Interviewer: What is the most distinctive residue at this site?

Designer: A tyrosine on one of the target's loops, offering a ring to pack against and a hydroxyl for hydrogen bonds, with lysines nearby. The target is a NUDIX domain-containing protein from the Bacteroidota/Chlorobiota group. Every structure and effect here comes from a computed prediction of the interface, and none is measured.

Interviewer: The target sequence is: MKKLIDVYPYRVDGKNVEFLILKRSSKKIYAHQWRMVGGKVQENEQYWKAALRELKEEISISPIKFWTVPSLNNFYEHSSDSIHHIPAFAAQMDSNDDNISLDDEHSGYYWVKADQINEYIHWPEQRRLIKMIDDILTNQQILPEWIIDIK

The starting binder, a 69-residue minibinder, is: HQSRAEILAEFEEALEDIAAQFAEVAEIEETGDYSELILGGQASVESPVAQIAQDFVDYVEDYKEKLLQ

Predicted starting complex, target first:
Amino acid sequence: MKKLIDVYPYRVDGKNVEFLILKRSSKKIYAHQWRMVGGKVQENEQYWKAALRELKEEISISPIKFWTVPSLNNFYEHSSDSIHHIPAFAAQMDSNDDNISLDDEHSGYYWVKADQINEYIHWPEQRRLIKMIDDILTNQQILPEWIIDIK
Amino acid sequence: HQSRAEILAEFEEALEDIAAQFAEVAEIEETGDYSELILGGQASVESPVAQIAQDFVDYVEDYKEKLLQ
Repeated sequence: MKKLIDVYPYRVDGKNVEFLILKRSSKKIYAHQWRMVGGKVQENEQYWKAALRELKEEISISPIKFWTVPSLNNFYEHSSDSIHHIPAFAAQMDSNDDNISLDDEHSGYYWVKADQINEYIHWPEQRRLIKMIDDILTNQQILPEWIIDIK
Repeated sequence: HQSRAEILAEFEEALEDIAAQFAEVAEIEETGDYSELILGGQASVESPVAQIAQDFVDYVEDYKEKLLQ
């Protein structure tokens, strides 16, 4: 069973929070679908380090704040009779940095508000986690124990 | 507004993309690495093969529609 991670990049301008979604290349399975950043954890790699590596590989910029979301992307996959627990990480991007450069597995990107997310992301757990992150950022606070020191 | 040569070139590129997607499925089956299917949160309601087949049908219909304009 491969270890996996999801990353939820976002930017903040005052009270406005937007999430980065990526469009899959026409050469990949699930072509043209909108997805969050994600990938495999390598041998002897920690989950959070894999999350930072995948983010850098896919969009070429680094976050200014990085934290673990206090929930997991969980689901049962019936064709393999598998239960998946995928750690979720939130990555605050600098709202003044517009130097996104996609890898060759993605053909475009878009910044969307949480209330628009259902137009693009069809997976219920990712929708739930995006709304959880949005609620934490707008109505609550990021707890110190969630913050990962990336400096 | 596209010429017929441009329409054919777009369709040929779409076929190359379909071939690349089937090659990815073959690699997944050979290695048993289903991570790409998993990363979307939940499995698609369709198998990778069924989705590629639908994309192919859509490309054929688009090609046909453009030729009839």

The best design so far serves as the baseline for each trial. Are the binder swaps G40M, Q42S and Q51Y favourable together?

Designer: Yes, they are predicted to be favourable, and they become the baseline. Gly40, in the binder's second helix, only grazes the target. Met40 lies against target Arg24, Tyr30, Arg35 and Trp123, with a backbone hydrogen bond to Trp123. In the third helix, Tyr51 settles against target Tyr30, which Gln51 hardly reaches, while loop residue Ser42 stays peripheral. Filling space beside aromatic rings probably helps, though no swap is isolated.

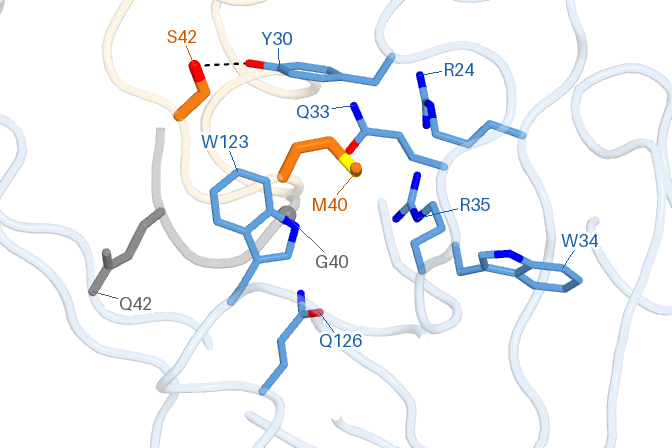
G40M and Q42S near target Arg24, Tyr30, Arg35 and Trp123, with old side chains gray, new ones orange and target residues blue. In every panel, a dashed line is a polar contact in that particular model; the text goes by what most predictions agree on, which may be fewer bonds.

Interviewer: With D17Y, L39N and M40W, is binding tighter or looser?

Designer: Neither, in the prediction, so the baseline stays. Tyr17 gives up the aspartate's hydrogen bond to target Ser26 and salt bridge to Lys27. Asn39 loses the leucine's hold on target Leu4, Gly38, Gly39 and Gln126, and Trp40 packs only against Trp123. New hydrogen bonds from binder Ser35 and Asp55 may compensate, but the tie is hard to explain.

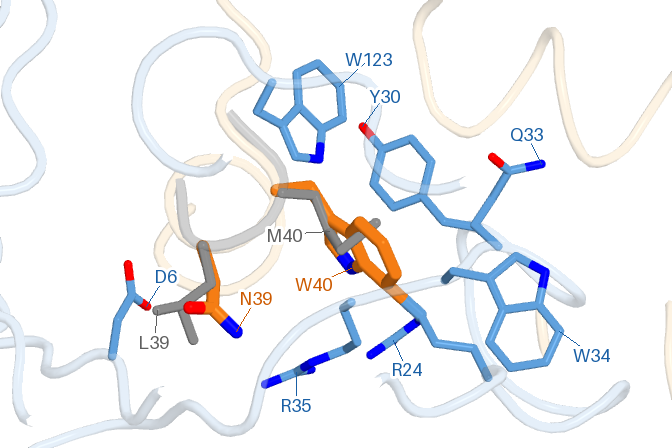
M40W and L39N near target Asp6, Arg24, Arg35 and Trp123.

Interviewer: Following E36F, A43R and P48K, how does the binder compare?

Designer: It is expected to bind far worse. Glu36, in the second helix, forms salt bridges with target Arg24 and Arg35; phenylalanine covers them without balancing their charge, a plausible cost. Arg43 rests on target Glu77 as alanine does, with no salt bridge. Lys48 hydrogen-bonds to target Tyr30 but loses the proline's contact with Ile29. Any of these could contribute.

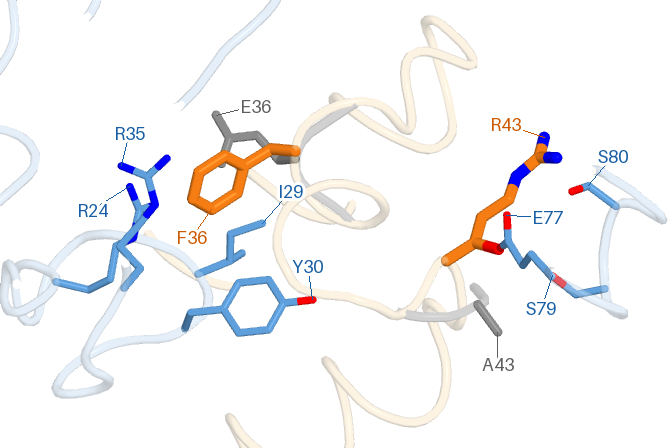
E36F and A43R near target Arg24, Arg35 and Glu77.

Interviewer: Can the variant with S35E, E36L and Y59E out-bind the baseline?

Designer: No, it falls short in the model. Leu36 keeps its contact with target Ile29 but cannot pair with the arginines. Glu35 leans on target Lys40 much as serine does, and Glu59 loses the tyrosine's faint touch on target Ser26 and His32. Both trials that remove the acid at 36 fare poorly, which suggests it matters.

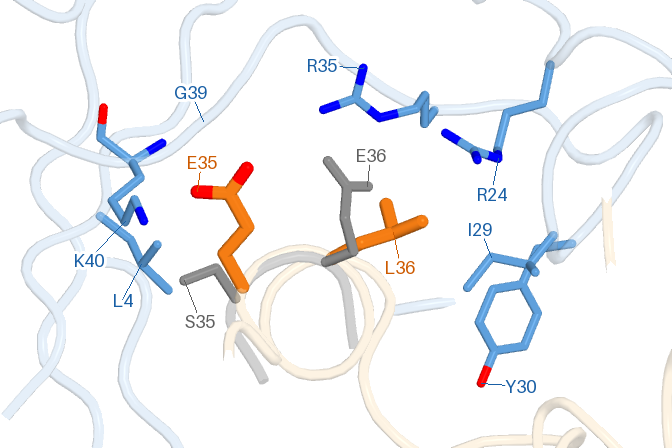
S35E and E36L near target Arg24, Ile29, Arg35 and Lys40.

Interviewer: How does D33F alone stack up?

Designer: Its predicted binding is behind the baseline. Asp33, on a binder loop, forms a salt bridge with target Lys40 and touches Lys2. The ring reaches both lysines but offers no countercharge. The binder also shifts, and its Ile38 leaves target Leu4. I infer that this positive patch prefers an acid.

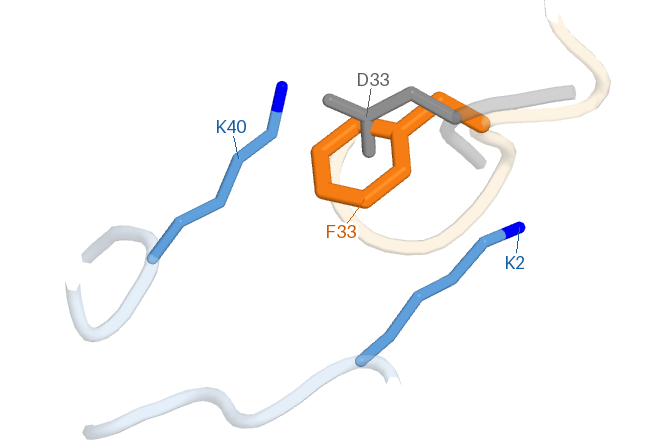
D33F beside target Lys2 and Lys40.

Interviewer: Is S47K a favourable change?

Designer: It is predicted to be neutral, and Ser47 stays. In the third helix, lysine trades the serine's hydrogen bond to target Tyr30 for packing against Tyr30 and Trp123. Its long carbon chain suits those rings, perhaps enough to offset the lost bond.

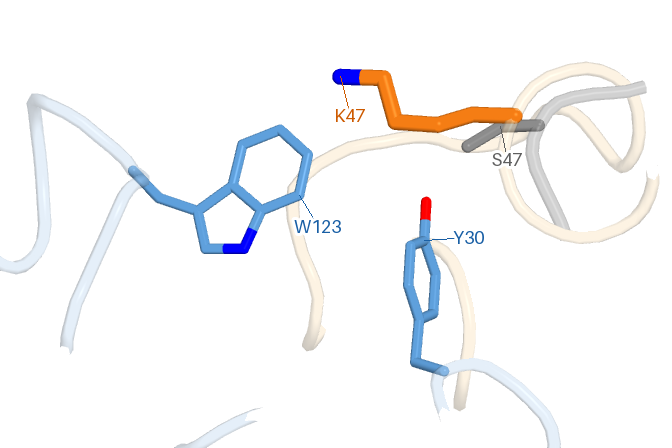
S47K beside target Tyr30 and Trp123.

Interviewer: Is Y59F a tighter or a looser binder?

Designer: Looser, as modelled. Tyr59, in the third helix, just brushes target Ser26 and His32, and phenylalanine makes no lasting contact. Only the hydroxyl is removed, so it may serve this polar edge, although such slight contacts explain little.

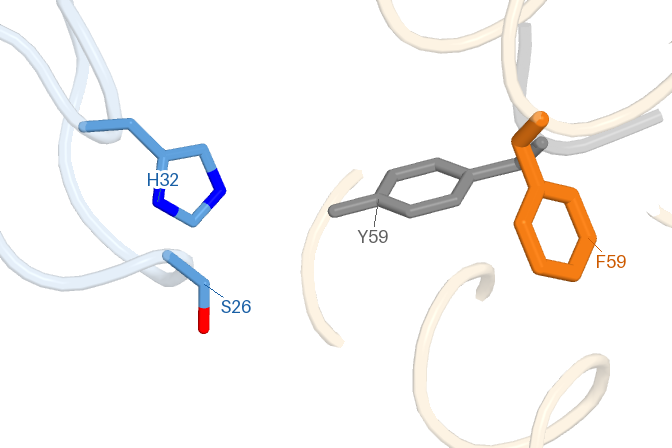
Y59F near target Ser26 and His32.

Interviewer: How does the binder compare after P48A?

Designer: It is predicted to bind better, and Ala48 joins the baseline. Pro48, early in the third helix, sits against target Ile29 and Tyr30. Alanine keeps the Tyr30 packing and adds a backbone hydrogen bond to it, while binder Ser42 gains target Trp123 and Asp55 bonds to target His32. Proline has no backbone NH, so a small residue that restores one may seat the helix better.

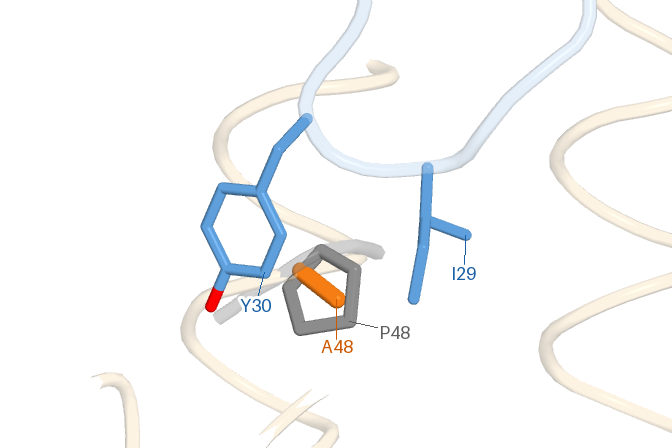
P48A beside target Ile29 and Tyr30.

Interviewer: Can D17N, E24L and I38L together beat that baseline?

Designer: No, their computed binding falls short. In the first helix, Asn17 loses the hydrogen bond to target Ser26. Leu24 gives up the glutamate's salt bridge with target Lys28 and its hydrogen bond to the Ile29 backbone. Leu38 meets target Leu4, Phe75 and His84 just as isoleucine does. The lost polar contacts are plausible causes, without being separable.

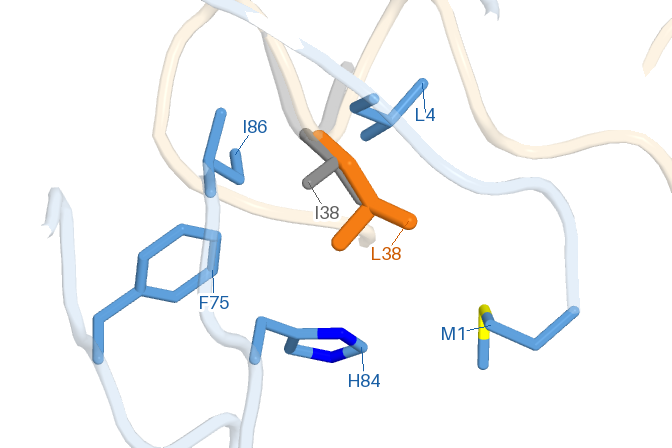
I38L among target Leu4, Phe75, His84 and Ile86.

Interviewer: Where does E24Q stand?

Designer: Roughly level in predicted binding, so Glu24 remains. Glutamine loses the salt bridge to target Lys28, but keeps the hydrogen bond to the Ile29 backbone and adds one to the backbone of Lys27. Binder Glu36 picks up Lys28. Hydrogen bonding may matter more than charge at 24.

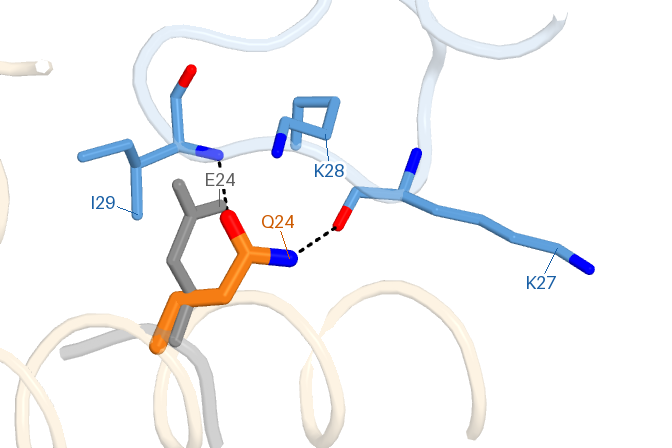
E24Q beside target Lys27, Lys28 and Ile29.

Interviewer: Is E24Q favourable when combined with F22R and Y34R?

Designer: The prediction is neutral, and nothing carries forward. Gln24 again bonds to the target's Ile29 backbone, and position 22 has no stable target contact with either residue. Arg34 reaches from a binder loop to form a salt bridge with target Glu77 and a hydrogen bond with Ser80, where tyrosine holds nothing. Added contacts need not improve a design overall.

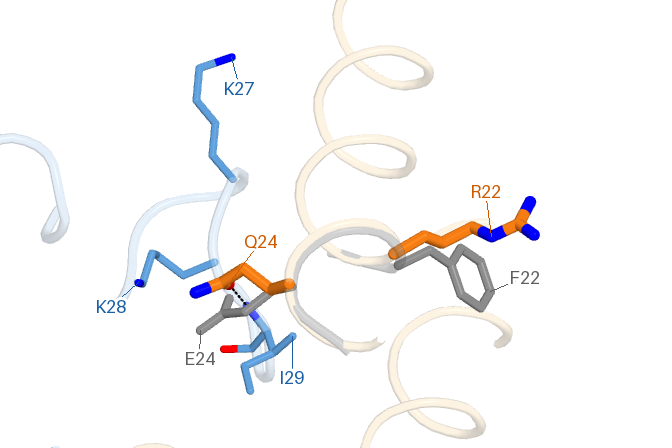
E24Q and F22R, with target Lys27, Lys28 and Ile29.

Interviewer: Do I18V, A43G and Y51F tighten or loosen binding?

Designer: Neither; expected affinity matches the baseline, which stays. Position 18 remains off the interface, and Gly43 only skims target Glu77, where alanine packs. Phe51 keeps the tyrosine's contacts with target Tyr30 and Gln33, suggesting that the hydroxyl at 51 is dispensable.

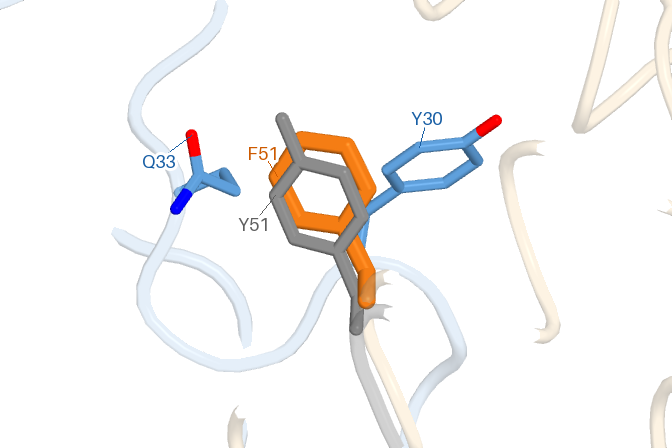
Y51F beside target Tyr30 and Gln33.

Interviewer: How does the binder fare with I28V, L39G and Y51M?

Designer: It binds far worse in the prediction. Val28 loses a marginal contact with target Ile29. Gly39 gives up the leucine's packing on target Leu4, Gly38 and Gly39 and its backbone bond to Gln126. Met51 still meets target Tyr30 and Gln33, but binder Ala48 stops packing on Tyr30. Glycine may leave a cavity and loosen the second helix. Still, the trial with Asn39 ties, so lost leucine contacts alone are an incomplete explanation.

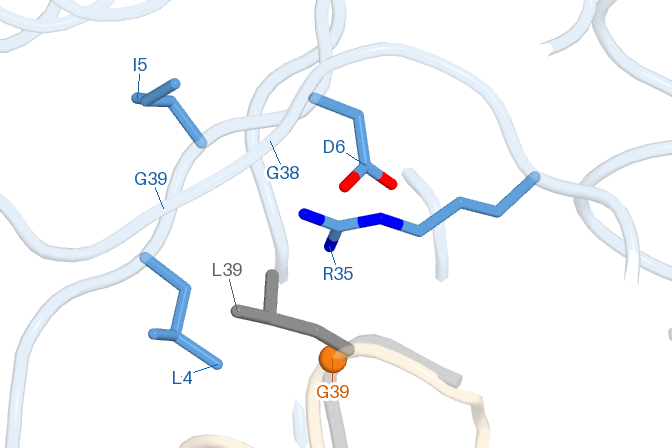
L39G near target Leu4, Asp6, Gly38 and Gly39.

Interviewer: Can D17Y by itself out-bind the baseline?

Designer: No, the model has it tied, and Asp17 stays. Tyrosine loses the hydrogen bond to target Ser26 but still lies against Ser26 and Lys27. That bond seems replaceable, at least when a ring covers the same spot.

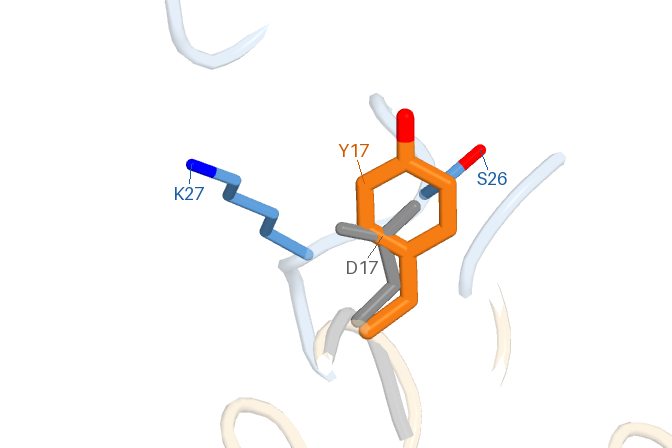
D17Y beside target Ser26 and Lys27.

Interviewer: How does S47V stack up?

Designer: Its predicted binding is about level, so it is not kept. Valine replaces the hydrogen bond to target Tyr30 with nonpolar contact. As with lysine, packing on that ring appears to be a fair exchange.

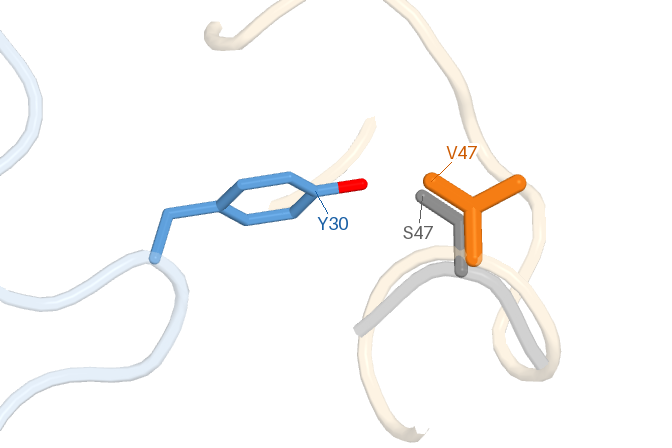
S47V beside target Tyr30.

Interviewer: Are Y34R, A43G and A50R favourable as a set?

Designer: Yes, they are predicted to be favourable, and all enter the baseline. Arg34 gains a salt bridge with target Glu77, while Gly43 eases away from that residue. Position 50, in the third helix, has no stable target contact before or after. Binder Asp33 also pairs with target Lys2, and Met40's backbone bonds to target Gln126. Glycine may make room for the arginine, but Y34R and A43G each appear earlier in tied trials, and A50R could contribute indirectly.

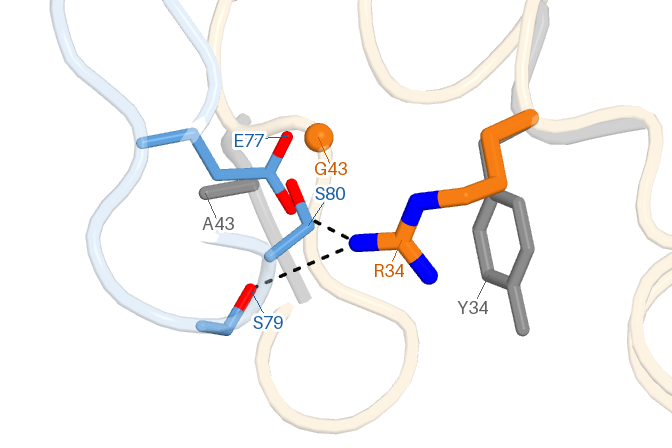
A43G and Y34R near target Glu77, Ser79 and Ser80.

Interviewer: Is F56K tighter or looser?

Designer: Far looser, by the prediction. Neither residue at this third-helix position holds the target, yet binder Asp33, Met40 and Asp55 lose their links to target Lys2, Gln126 and His32, respectively. Despite some gains elsewhere, the result suggests that Phe56 supports the binder's own core, where a charge would be disruptive.

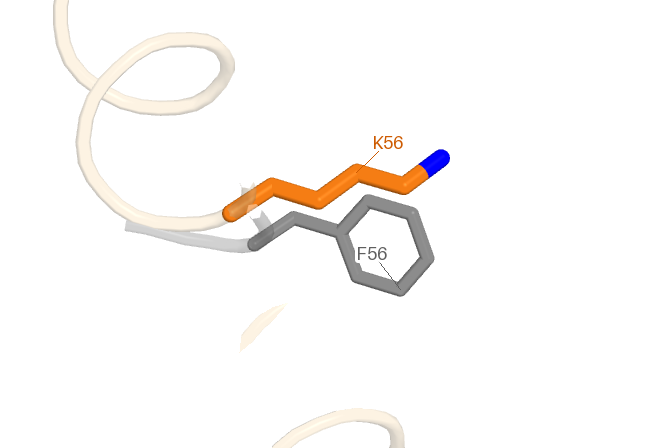
F56K, with no target residue close enough to be drawn.

Interviewer: Which design is best overall?

Designer: The one carrying Y34R, G40M, Q42S, A43G, P48A, A50R and Q51Y. It is predicted to bind far better than the start, with a confidently modelled interface.

Its sequence is: HQSRAEILAEFEEALEDIAAQFAEVAEIEETGDRSELILMGSGSVESAVRYIAQDFVDYVEDYKEKLLQ

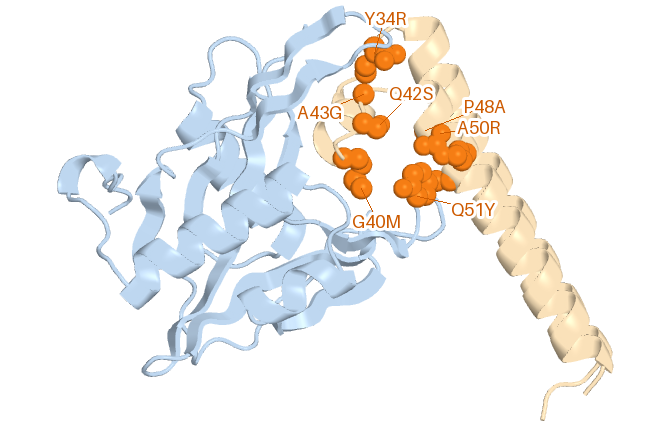
The whole final complex, with the target pale blue, the binder pale orange and side chains that differ from the start as orange spheres.

Interviewer: What does this target want from a binder?

Designer: The predictions favour close packing around target Tyr30, with a small residue and free backbone NH at binder position 48 and an aromatic ring at 51. The second helix supplies nonpolar side chains: Ile38 and Leu39 on target Leu4, and Met40 between the target's arginines and Tyr30, though the evidence at 39 and 40 is mixed.

Around that, they favour binder acids at 33 and 36, facing target Lys2, Lys40 and Arg24, and Arg34 with Gly43 opposite target Glu77. Position 24 suits a hydrogen-bonding side chain, and Tyr59 is best left with its hydroxyl, which reaches target His32 in the final model. Positions 17 and 47 tolerate some variety. The changes to avoid are nonpolar replacements at 33 and 36, lysine in place of Phe56, and probably glycine at 39.